# Substitutions in a nanobody against an HTH cro/C1-type domain

Our target is an HTH cro/C1-type domain-containing protein.

Target sequence: MSKELKIIKAKIKTRLIELDMTQSELAKQVFVAPSVISELLKYGKGSDYVKEKVVDILGIENPWINH

Starting nanobody, numbered sequentially along the chain: DVQLVESGGGLVQAGGSLRVSCAASGRTSSIDILGWFRQAPGKEREFVAAIYLRDDSLYYADSVKGRFTISRDSAKNTVYLQMNSLKPEDTAVYYCAALPKPTSGTYRGSIRDIYWGQGTQVTVSS

Backbone model:
């Protein structure tokens, strides 16, 4: 896992804790299979739509911007 | 509040087709995502398909991709799931689900209360 992906994962994981939300609940909130969220966090794989919906639900700045 | 009522379930032979419907009523303008989940006996409820109402983007679980089609009729506030090439593994109670838009002034991230229908049984015999 790249350093950049580790940082993105940490931001998302921290926000999940703050909201008392599991990854399974995030998947439900985005209306995708749990594996879609797992692959996003492990490999950075995901459509722009899934990424946008994740940041919308979590209420965070999009971490995939500013490279 | 939003009410969801599924219909169109039934018994069908493997390889057959069936269309289930979900009629939404109440504050339907507050809905962000509409979709379908299913629950087979002894299993957890799993995602099937969704439509994002802002831009009509569609998403499908890998297990149904190419066989199922989600669509909607905005004039009737109805969402459909066309199920083709049905397999015994598709046997489940199919639930309509709706994710509401965030409430004004509280849009800083939150778990939203998903609305669920009562479910409609789909049984696929071999």
């Amino acid at each position: 896992m790249s350093k950049e992906l580790k940082i993105i994962k940490a931001k998302i994981k921290t926000r999940l804790i703050e909201l008392d939300m599991t990854q399974s609940e995030l998947a439900k909130q985005v209306f995708v299979a749990p594996s879609v969220i797992s692959e996003l966090l492990k490999y950075g794989k995901g459509s722009d739509y899934v990424k946008e919906k994740v940041v919308d639900i979590l209420g965070i700045e999009n971490p995939w911007i500013n490279h | 509040d939003v009410q969801l009522v599924e219909s169109g379930g039934g018994l069908v032979q493997a390889g057959g087709s069936l269309r289930v419907s979900c009629a939404a009523s109440g504050r339907t303008s507050s809905i962000d995502i509409l979709g379908w989940f299913r629950q087979a006996p002894g299993k957890e409820r799993e995602f099937v398909a969704a439509i994002y109402l802002r831009d009509d983007s569609l998403y499908y679980a890998d297990s149904v991709k190419g066989r199922f089609t989600i669509s909607r009729d905005s004039a009737k506030n109805t969402v459909y799931l066309q199920m083709n090439s049905l397999k015994p593994e598709d046997t489940a109670v199919y639930y309509c689900a709706a994710l509401p838009k965030p409430t004004s002034g509280t849009y800083r991230g939150s778990i939203r209360d998903i609305y669920w229908g009562q479910g409609t049984q789909v049984t696929v015999s071999s």

All the structures and binding effects we discuss are computed, and none has been measured.

## Arg108Tyr

We begin in the nanobody's CDR3 with Arg108Tyr. The arginine is linked to target Arg15 by a backbone hydrogen bond.

The substitution is predicted to be tolerated, without a gain, so the starting design remains our incumbent, the design to beat. Tyrosine keeps the hydrogen bond. A contact made through the backbone probably depends little on which of these side chains is attached.

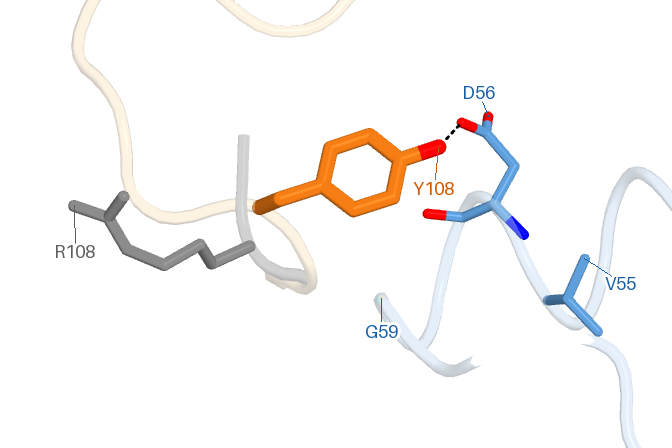
Arg108Tyr, with the old side chain in gray, the new one in orange, and target Val55, Asp56 and Gly59 in blue. These views use one predicted model apiece and draw its polar contacts as dashes; some don't hold up in repeat predictions, and the text doesn't count them.

## Ile33Phe

Now to CDR1, where Ile33 rests against target Phe31 and Lys53. Ile33Phe trades a branched aliphatic side chain for an aromatic ring.

This candidate underperforms badly in silico, and we keep the isoleucine. The complex cannot be modelled with confidence, so there are no new contacts to read. The ring may simply be too large for the space.

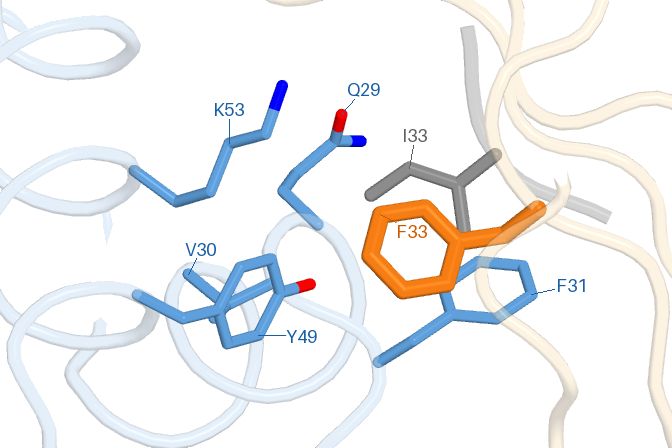
Ile33Phe, shown with target Gln29, Val30, Phe31, Tyr49 and Lys53.

## Ser110Gly

In CDR3, Ser110 forms a backbone-to-backbone hydrogen bond with Ile57, in a target helix. Ser110Gly removes its side chain.

The substitution is predicted to strengthen binding, and this candidate becomes the incumbent. The hydrogen bond survives, and two binder neighbors gain contacts: Tyr107 hydrogen-bonds to the backbone of target Ile57, and Ile111 settles against target Gln29. Glycine takes up little room and allows unusual backbone angles, either of which could help the loop fit the target.

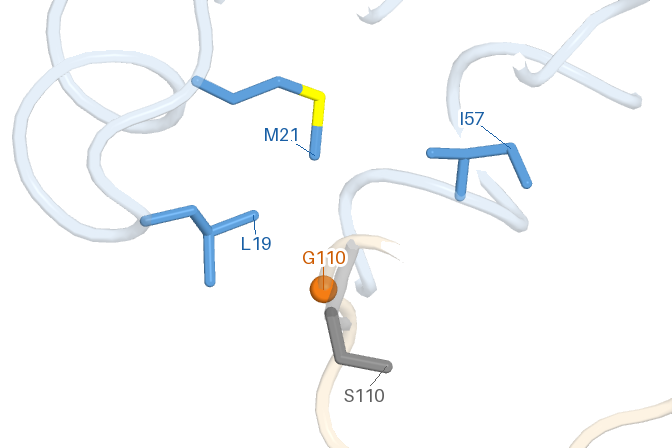
Ser110Gly beside target Leu19, Met21 and Ile57.

## Ile33Tyr

With Gly110 in place, we return to Ile33 and its contacts with target Phe31 and Lys53. Ile33Tyr introduces a ring bearing a hydroxyl.

Affinity is expected to fall sharply, and the incumbent stands. The tyrosine still meets Lys53 but loses Phe31. Taken together with Ile33Phe, this suggests that a bulky aromatic cannot sit against the target's phenylalanine as the more compact isoleucine does.

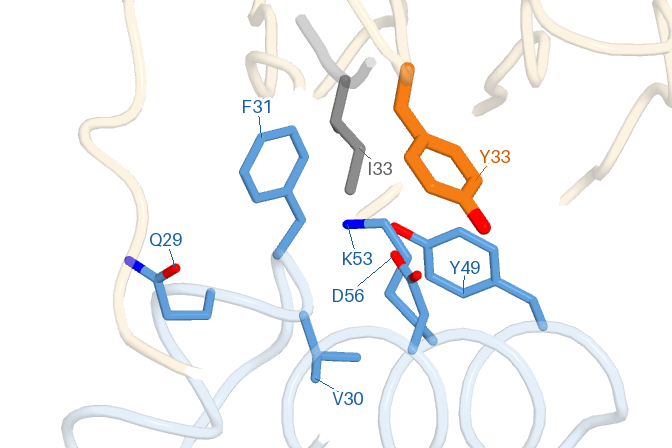
Ile33Tyr among target residues including Phe31, Tyr49, Lys53 and Asp56.

## Ala98Trp

Ala98, in CDR3, only grazes target Phe31. Ala98Trp puts the largest side chain in its place.

The candidate underperforms in silico and is set aside. For all its size, tryptophan still only grazes Phe31. In CDR2, Tyr52 gains contact with target Val50, and Arg54 and Asp55 with target Tyr49. In CDR3, however, Leu99 parts from target Gln29 and Tyr107 loses its hydrogen bond. The bulk appears to shift the interface without adding useful packing of its own.

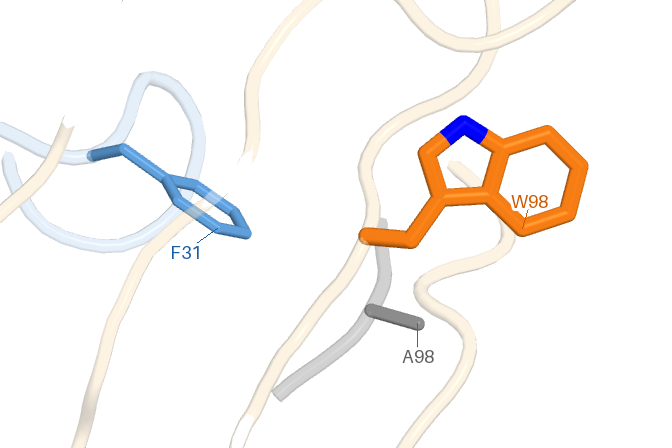
Ala98Trp next to target Phe31.

## Gly109Ser

Gly109 in CDR3 brushes target Arg15, Leu19, Ile57, Leu58 and Gly59. Gly109Ser adds a small polar side chain.

This is predicted to weaken binding, so glycine stays. Serine makes the same faint contacts, plus one with target Asp56. Binder Arg54 and Asp55 reach target Tyr49, but binder Ile33 and Leu99 lose their contacts with Lys53 and Gln29, respectively. A hydroxyl with no evident hydrogen-bond partner may be a poor match for this partly hydrophobic patch.

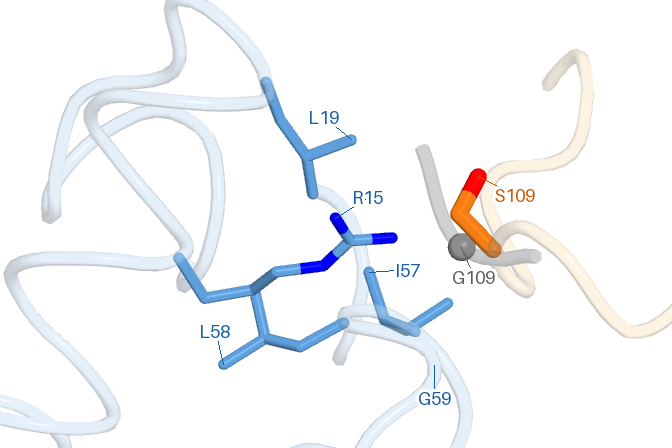
Gly109Ser with target Arg15, Leu19, Ile57, Leu58 and Gly59.

## Gly110Ala

One residue along, Gly110 holds the backbone hydrogen bond to target Ile57. Gly110Ala adds just a methyl group.

That methyl is expected to reduce affinity, and we retain glycine. Alanine loses the hydrogen bond and only skims target Gln29 and Ile57. The contacts that binder Tyr107 and Ile111 gained with glycine disappear too. Since both serine and alanine trail glycine, the likely advantage lies in having no side chain at all.

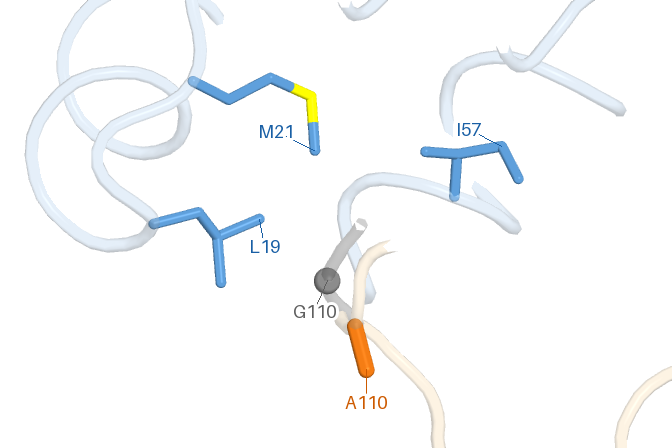
Gly110Ala near target Leu19, Met21 and Ile57.

## Tyr52Phe

In the incumbent's CDR2, Tyr52 lies against target Tyr49 and Lys53. Tyr52Phe keeps the ring and deletes the hydroxyl.

The substitution is predicted to be damaging and is not carried forward. Phenylalanine stays on Tyr49, but both it and binder Ile33 lose contact with Lys53. We can infer that the hydroxyl helps position the ring, and perhaps the packing around it.

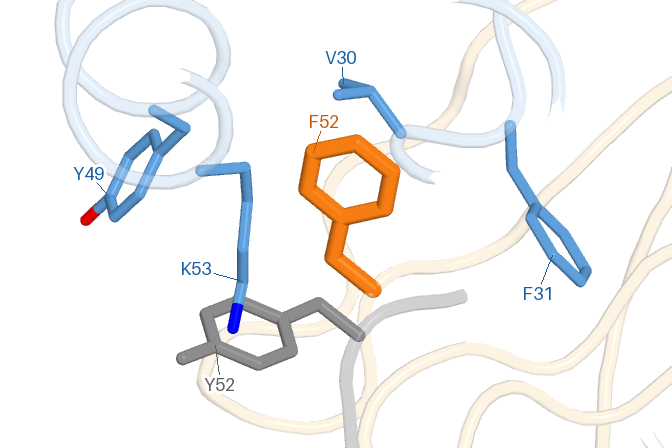
Tyr52Phe with target Val30, Phe31, Tyr49 and Lys53.

## Ser57Glu

Also in CDR2, Ser57 has no consistent contact with the target. Ser57Glu gives it a longer, negatively charged side chain.

Predicted binding is essentially unchanged, and the incumbent remains. Glutamate finds no lasting partner either. It probably stays in solvent, where its charge costs little and earns little.

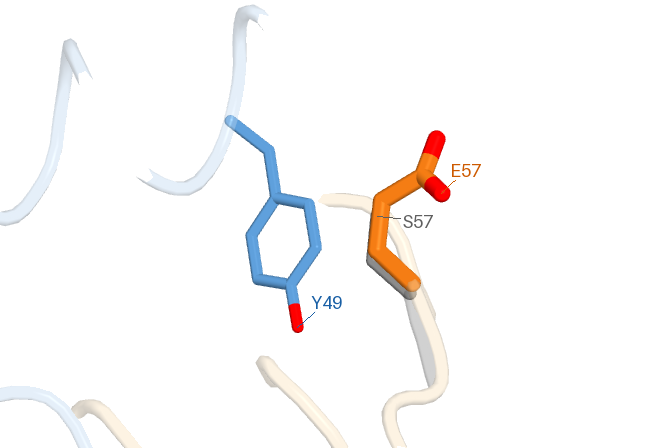
Ser57Glu, shown with target Tyr49.

## Gly109Ala

Back in CDR3, Gly109Ala places a methyl group where glycine lightly meets target Arg15, Leu19 and the stretch from Ile57 to Gly59.

The candidate performs about as well as the incumbent in silico and does not replace it. Alanine nestles against target Leu19, while binder Asp32 gains packing with target Tyr49 and Lys53 and a hydrogen bond to that tyrosine. Binder Leu99 loses target Gln29, though, and Tyr107 loses its hydrogen bond. Gains and losses may cancel, with a methyl suiting the nearby leucine better than serine's hydroxyl does.

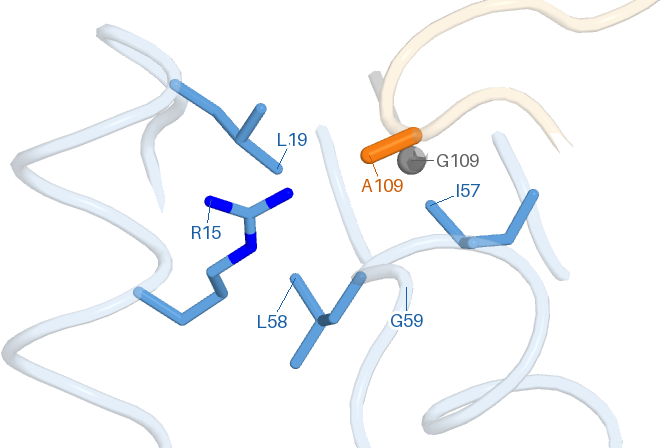
Gly109Ala among target Arg15, Leu19, Ile57, Leu58 and Gly59.

## Gly110Asp

Next, Gly110Asp brings a carboxylate to the CDR3 position whose backbone bonds to target Ile57.

Weaker binding is predicted, so we stay with glycine. Aspartate makes only marginal contact with Ile57, and the hydrogen bond is gone. So are the hydrogen bonds from binder Tyr107 and Arg108, and the contact between binder Ile111 and target Glu25. Charge need not be the cause, since neutral alanine also disturbs this loop.

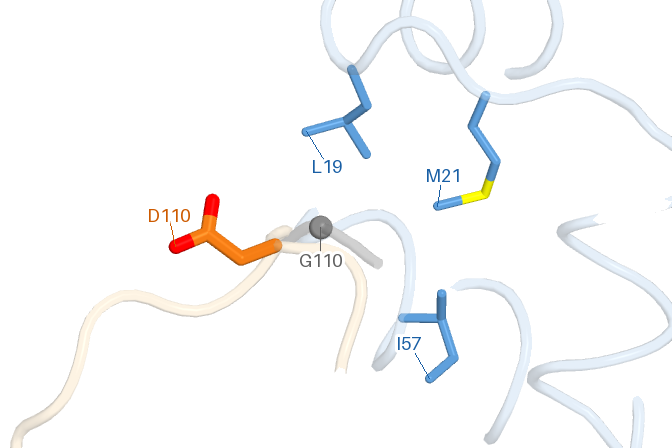
Gly110Asp beside target Leu19, Met21 and Ile57.

## Gly110Thr

At the same position, again starting from the backbone bond to target Ile57, Gly110Thr introduces a neutral side chain that branches at its beta carbon.

This candidate underperforms by a wide margin in silico, leaving the incumbent in place. Threonine merely brushes Ile57. Binder positions 107, 108 and 110 lose their hydrogen bonds, and Ile111 comes away from target Gln29. Beta branching crowds and restricts the backbone, which could explain why threonine fares worse than serine, alanine or aspartate.

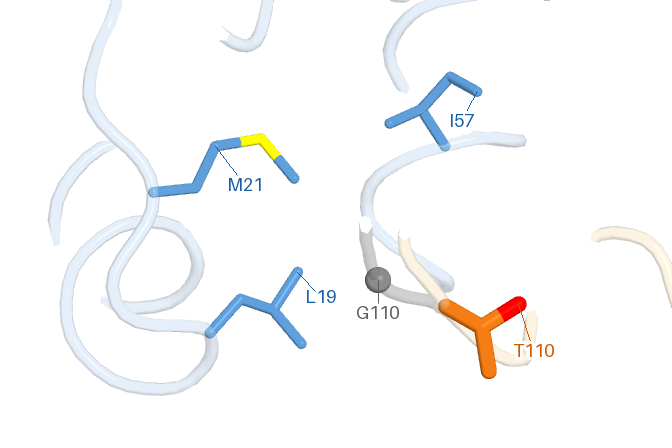
Gly110Thr with target Leu19, Met21 and Ile57.

## Tyr59Val

We move to CDR2, where the incumbent's Tyr59 leans on target Val32 and Val36. Tyr59Val swaps the ring for a short hydrophobic side chain.

The substitution is expected to enhance affinity, and it joins Gly110 in a new incumbent. Yet valine makes only glancing contact with target Phe31 and Val32, and nothing is gained elsewhere. The contacts do not explain this result, although relief of crowding is one possibility.

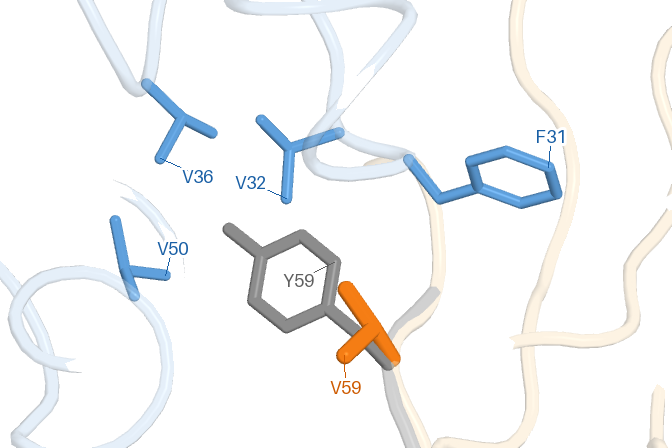
Tyr59Val near target Phe31, Val32, Val36 and Val50.

## Arg112Ala

Arg112 in CDR3 forms a salt bridge with target Asp56, lies along Ile57 and makes a backbone hydrogen bond to Gln29. It also sits near the like charge of target Lys53. Arg112Ala cuts it back to a methyl group.

The change is predicted to be severely damaging, and arginine stays. Only the backbone bond remains at this position. Binder residues 107 to 109 pick up contacts with target Gly59, Asp56 and Ile57, while Arg108 loses target Arg15. Apparently neither these new contacts nor the relief of repulsion can make up for the salt bridge and packing.

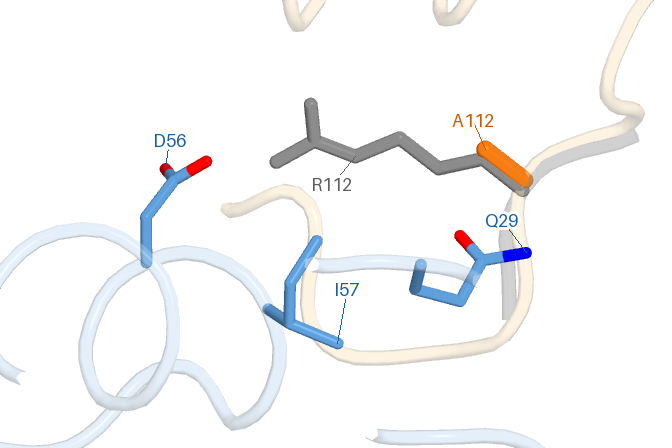
Arg112Ala with target Gln29, Asp56 and Ile57.

## Leu99Thr

Leu99, also in CDR3, presses against target Gln29 and Phe31. Leu99Thr makes it shorter and more polar.

We see a large drop in predicted affinity, so the incumbent holds. Threonine keeps Phe31 but no longer reaches Gln29, while binder Arg54 gains target Tyr49. Gly109Ala loses that Gln29 contact with no net penalty, so the cost here may owe more to poorer hydrophobic cover for Phe31.

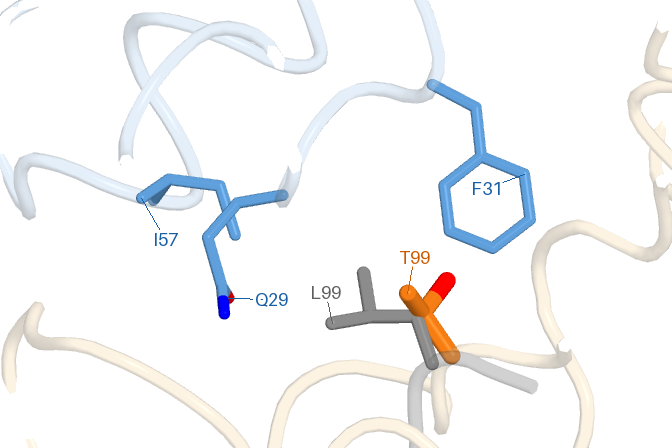
Leu99Thr beside target Gln29, Phe31 and Ile57.

## Arg112Leu

Arg112Leu replaces the CDR3 arginine that pairs with target Asp56 and rests on Ile57, this time with a sizeable hydrophobic residue.

Binding is predicted to weaken greatly, and the candidate is dropped. Like alanine, leucine retains only the backbone bond to target Gln29. The position seems to need arginine's reach, its charge or both. We cannot separate them, because both substitutions lose the salt bridge and the Ile57 contact together.

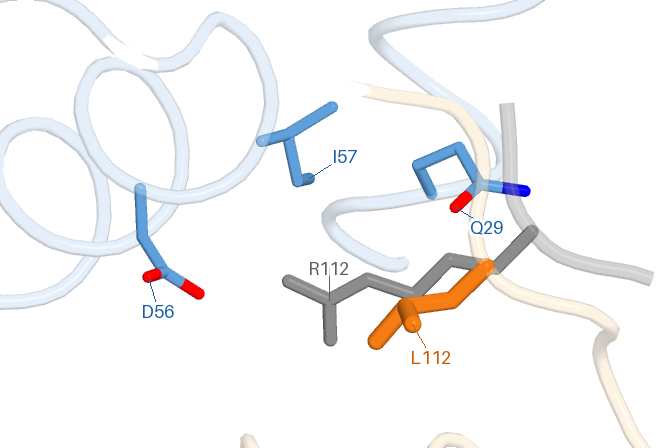
Arg112Leu near target Gln29, Asp56 and Ile57.

## Asp55Ser

In CDR2, Asp55 sits at the edge of contact with target Tyr49. Asp55Ser replaces its carboxylate with a small, neutral hydroxyl.

The substitution is predicted to be advantageous, and this candidate takes over as incumbent. Serine touches Tyr49 just as lightly, so the contacts offer no clear explanation. Perhaps a neutral group is cheaper than a charge to strip partly of water beside an aromatic ring.

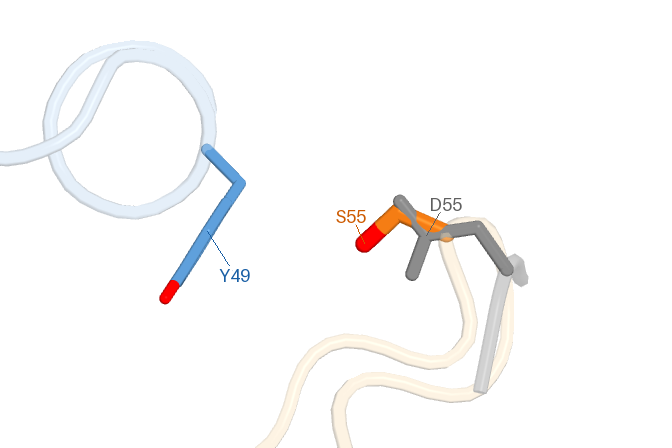
Asp55Ser next to target Tyr49.

## Ser110Gly, Tyr59Val and Asp55Ser together

Our best design carries these three substitutions. It far outperforms the starting nanobody in silico, and its interface is modelled with confidence.

Final sequence: DVQLVESGGGLVQAGGSLRVSCAASGRTSSIDILGWFRQAPGKEREFVAAIYLRSDSLVYADSVKGRFTISRDSAKNTVYLQMNSLKPEDTAVYYCAALPKPTSGTYRGGIRDIYWGQGTQVTVSS

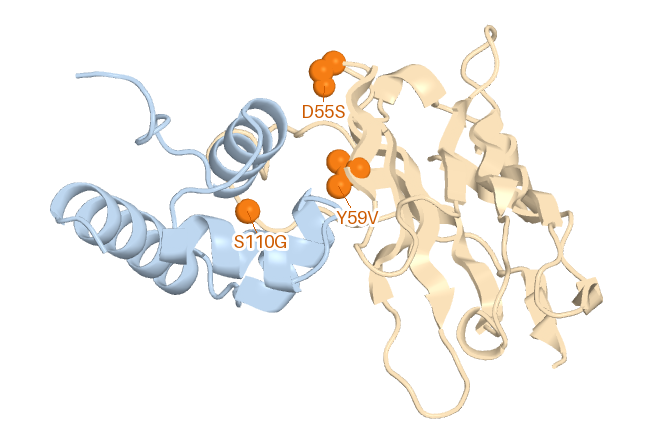
The final complex, with the target in pale blue, the nanobody in pale orange, and the side chains that differ from the start as orange spheres.

So what does this target want from a binder? First, the predictions favor a hydrophobic enclosure for its loop residue Phe31, supplied by binder Ile33, Phe37, Phe47, Ala50, Ala97, Leu99 and Ile114. They favor isoleucine over aromatics at 33, leucine over threonine at 99, and alanine over tryptophan at neighboring 98. The rest of the enclosure is untested.

Second, they favor a CDR3 that lies close to target Asp56 and Ile57. That means glycine at 110, bonding through its backbone, and a long, positively charged arginine at 112. Every alternative tried at either position lowers predicted affinity. Position 109 accepts glycine or alanine better than serine, and 108 tolerates tyrosine.

Third, in CDR2 they favor keeping the hydroxyl of Tyr52, a residue that in the final model hydrogen-bonds to the backbone of target Val30 and contacts Tyr49, Val50 and Lys53. Nearby they prefer smaller, neutral residues: serine at 55, and valine at 59, which ends up against target Tyr49. Added bulk is best avoided, since no candidate that enlarges a side chain improves predicted binding.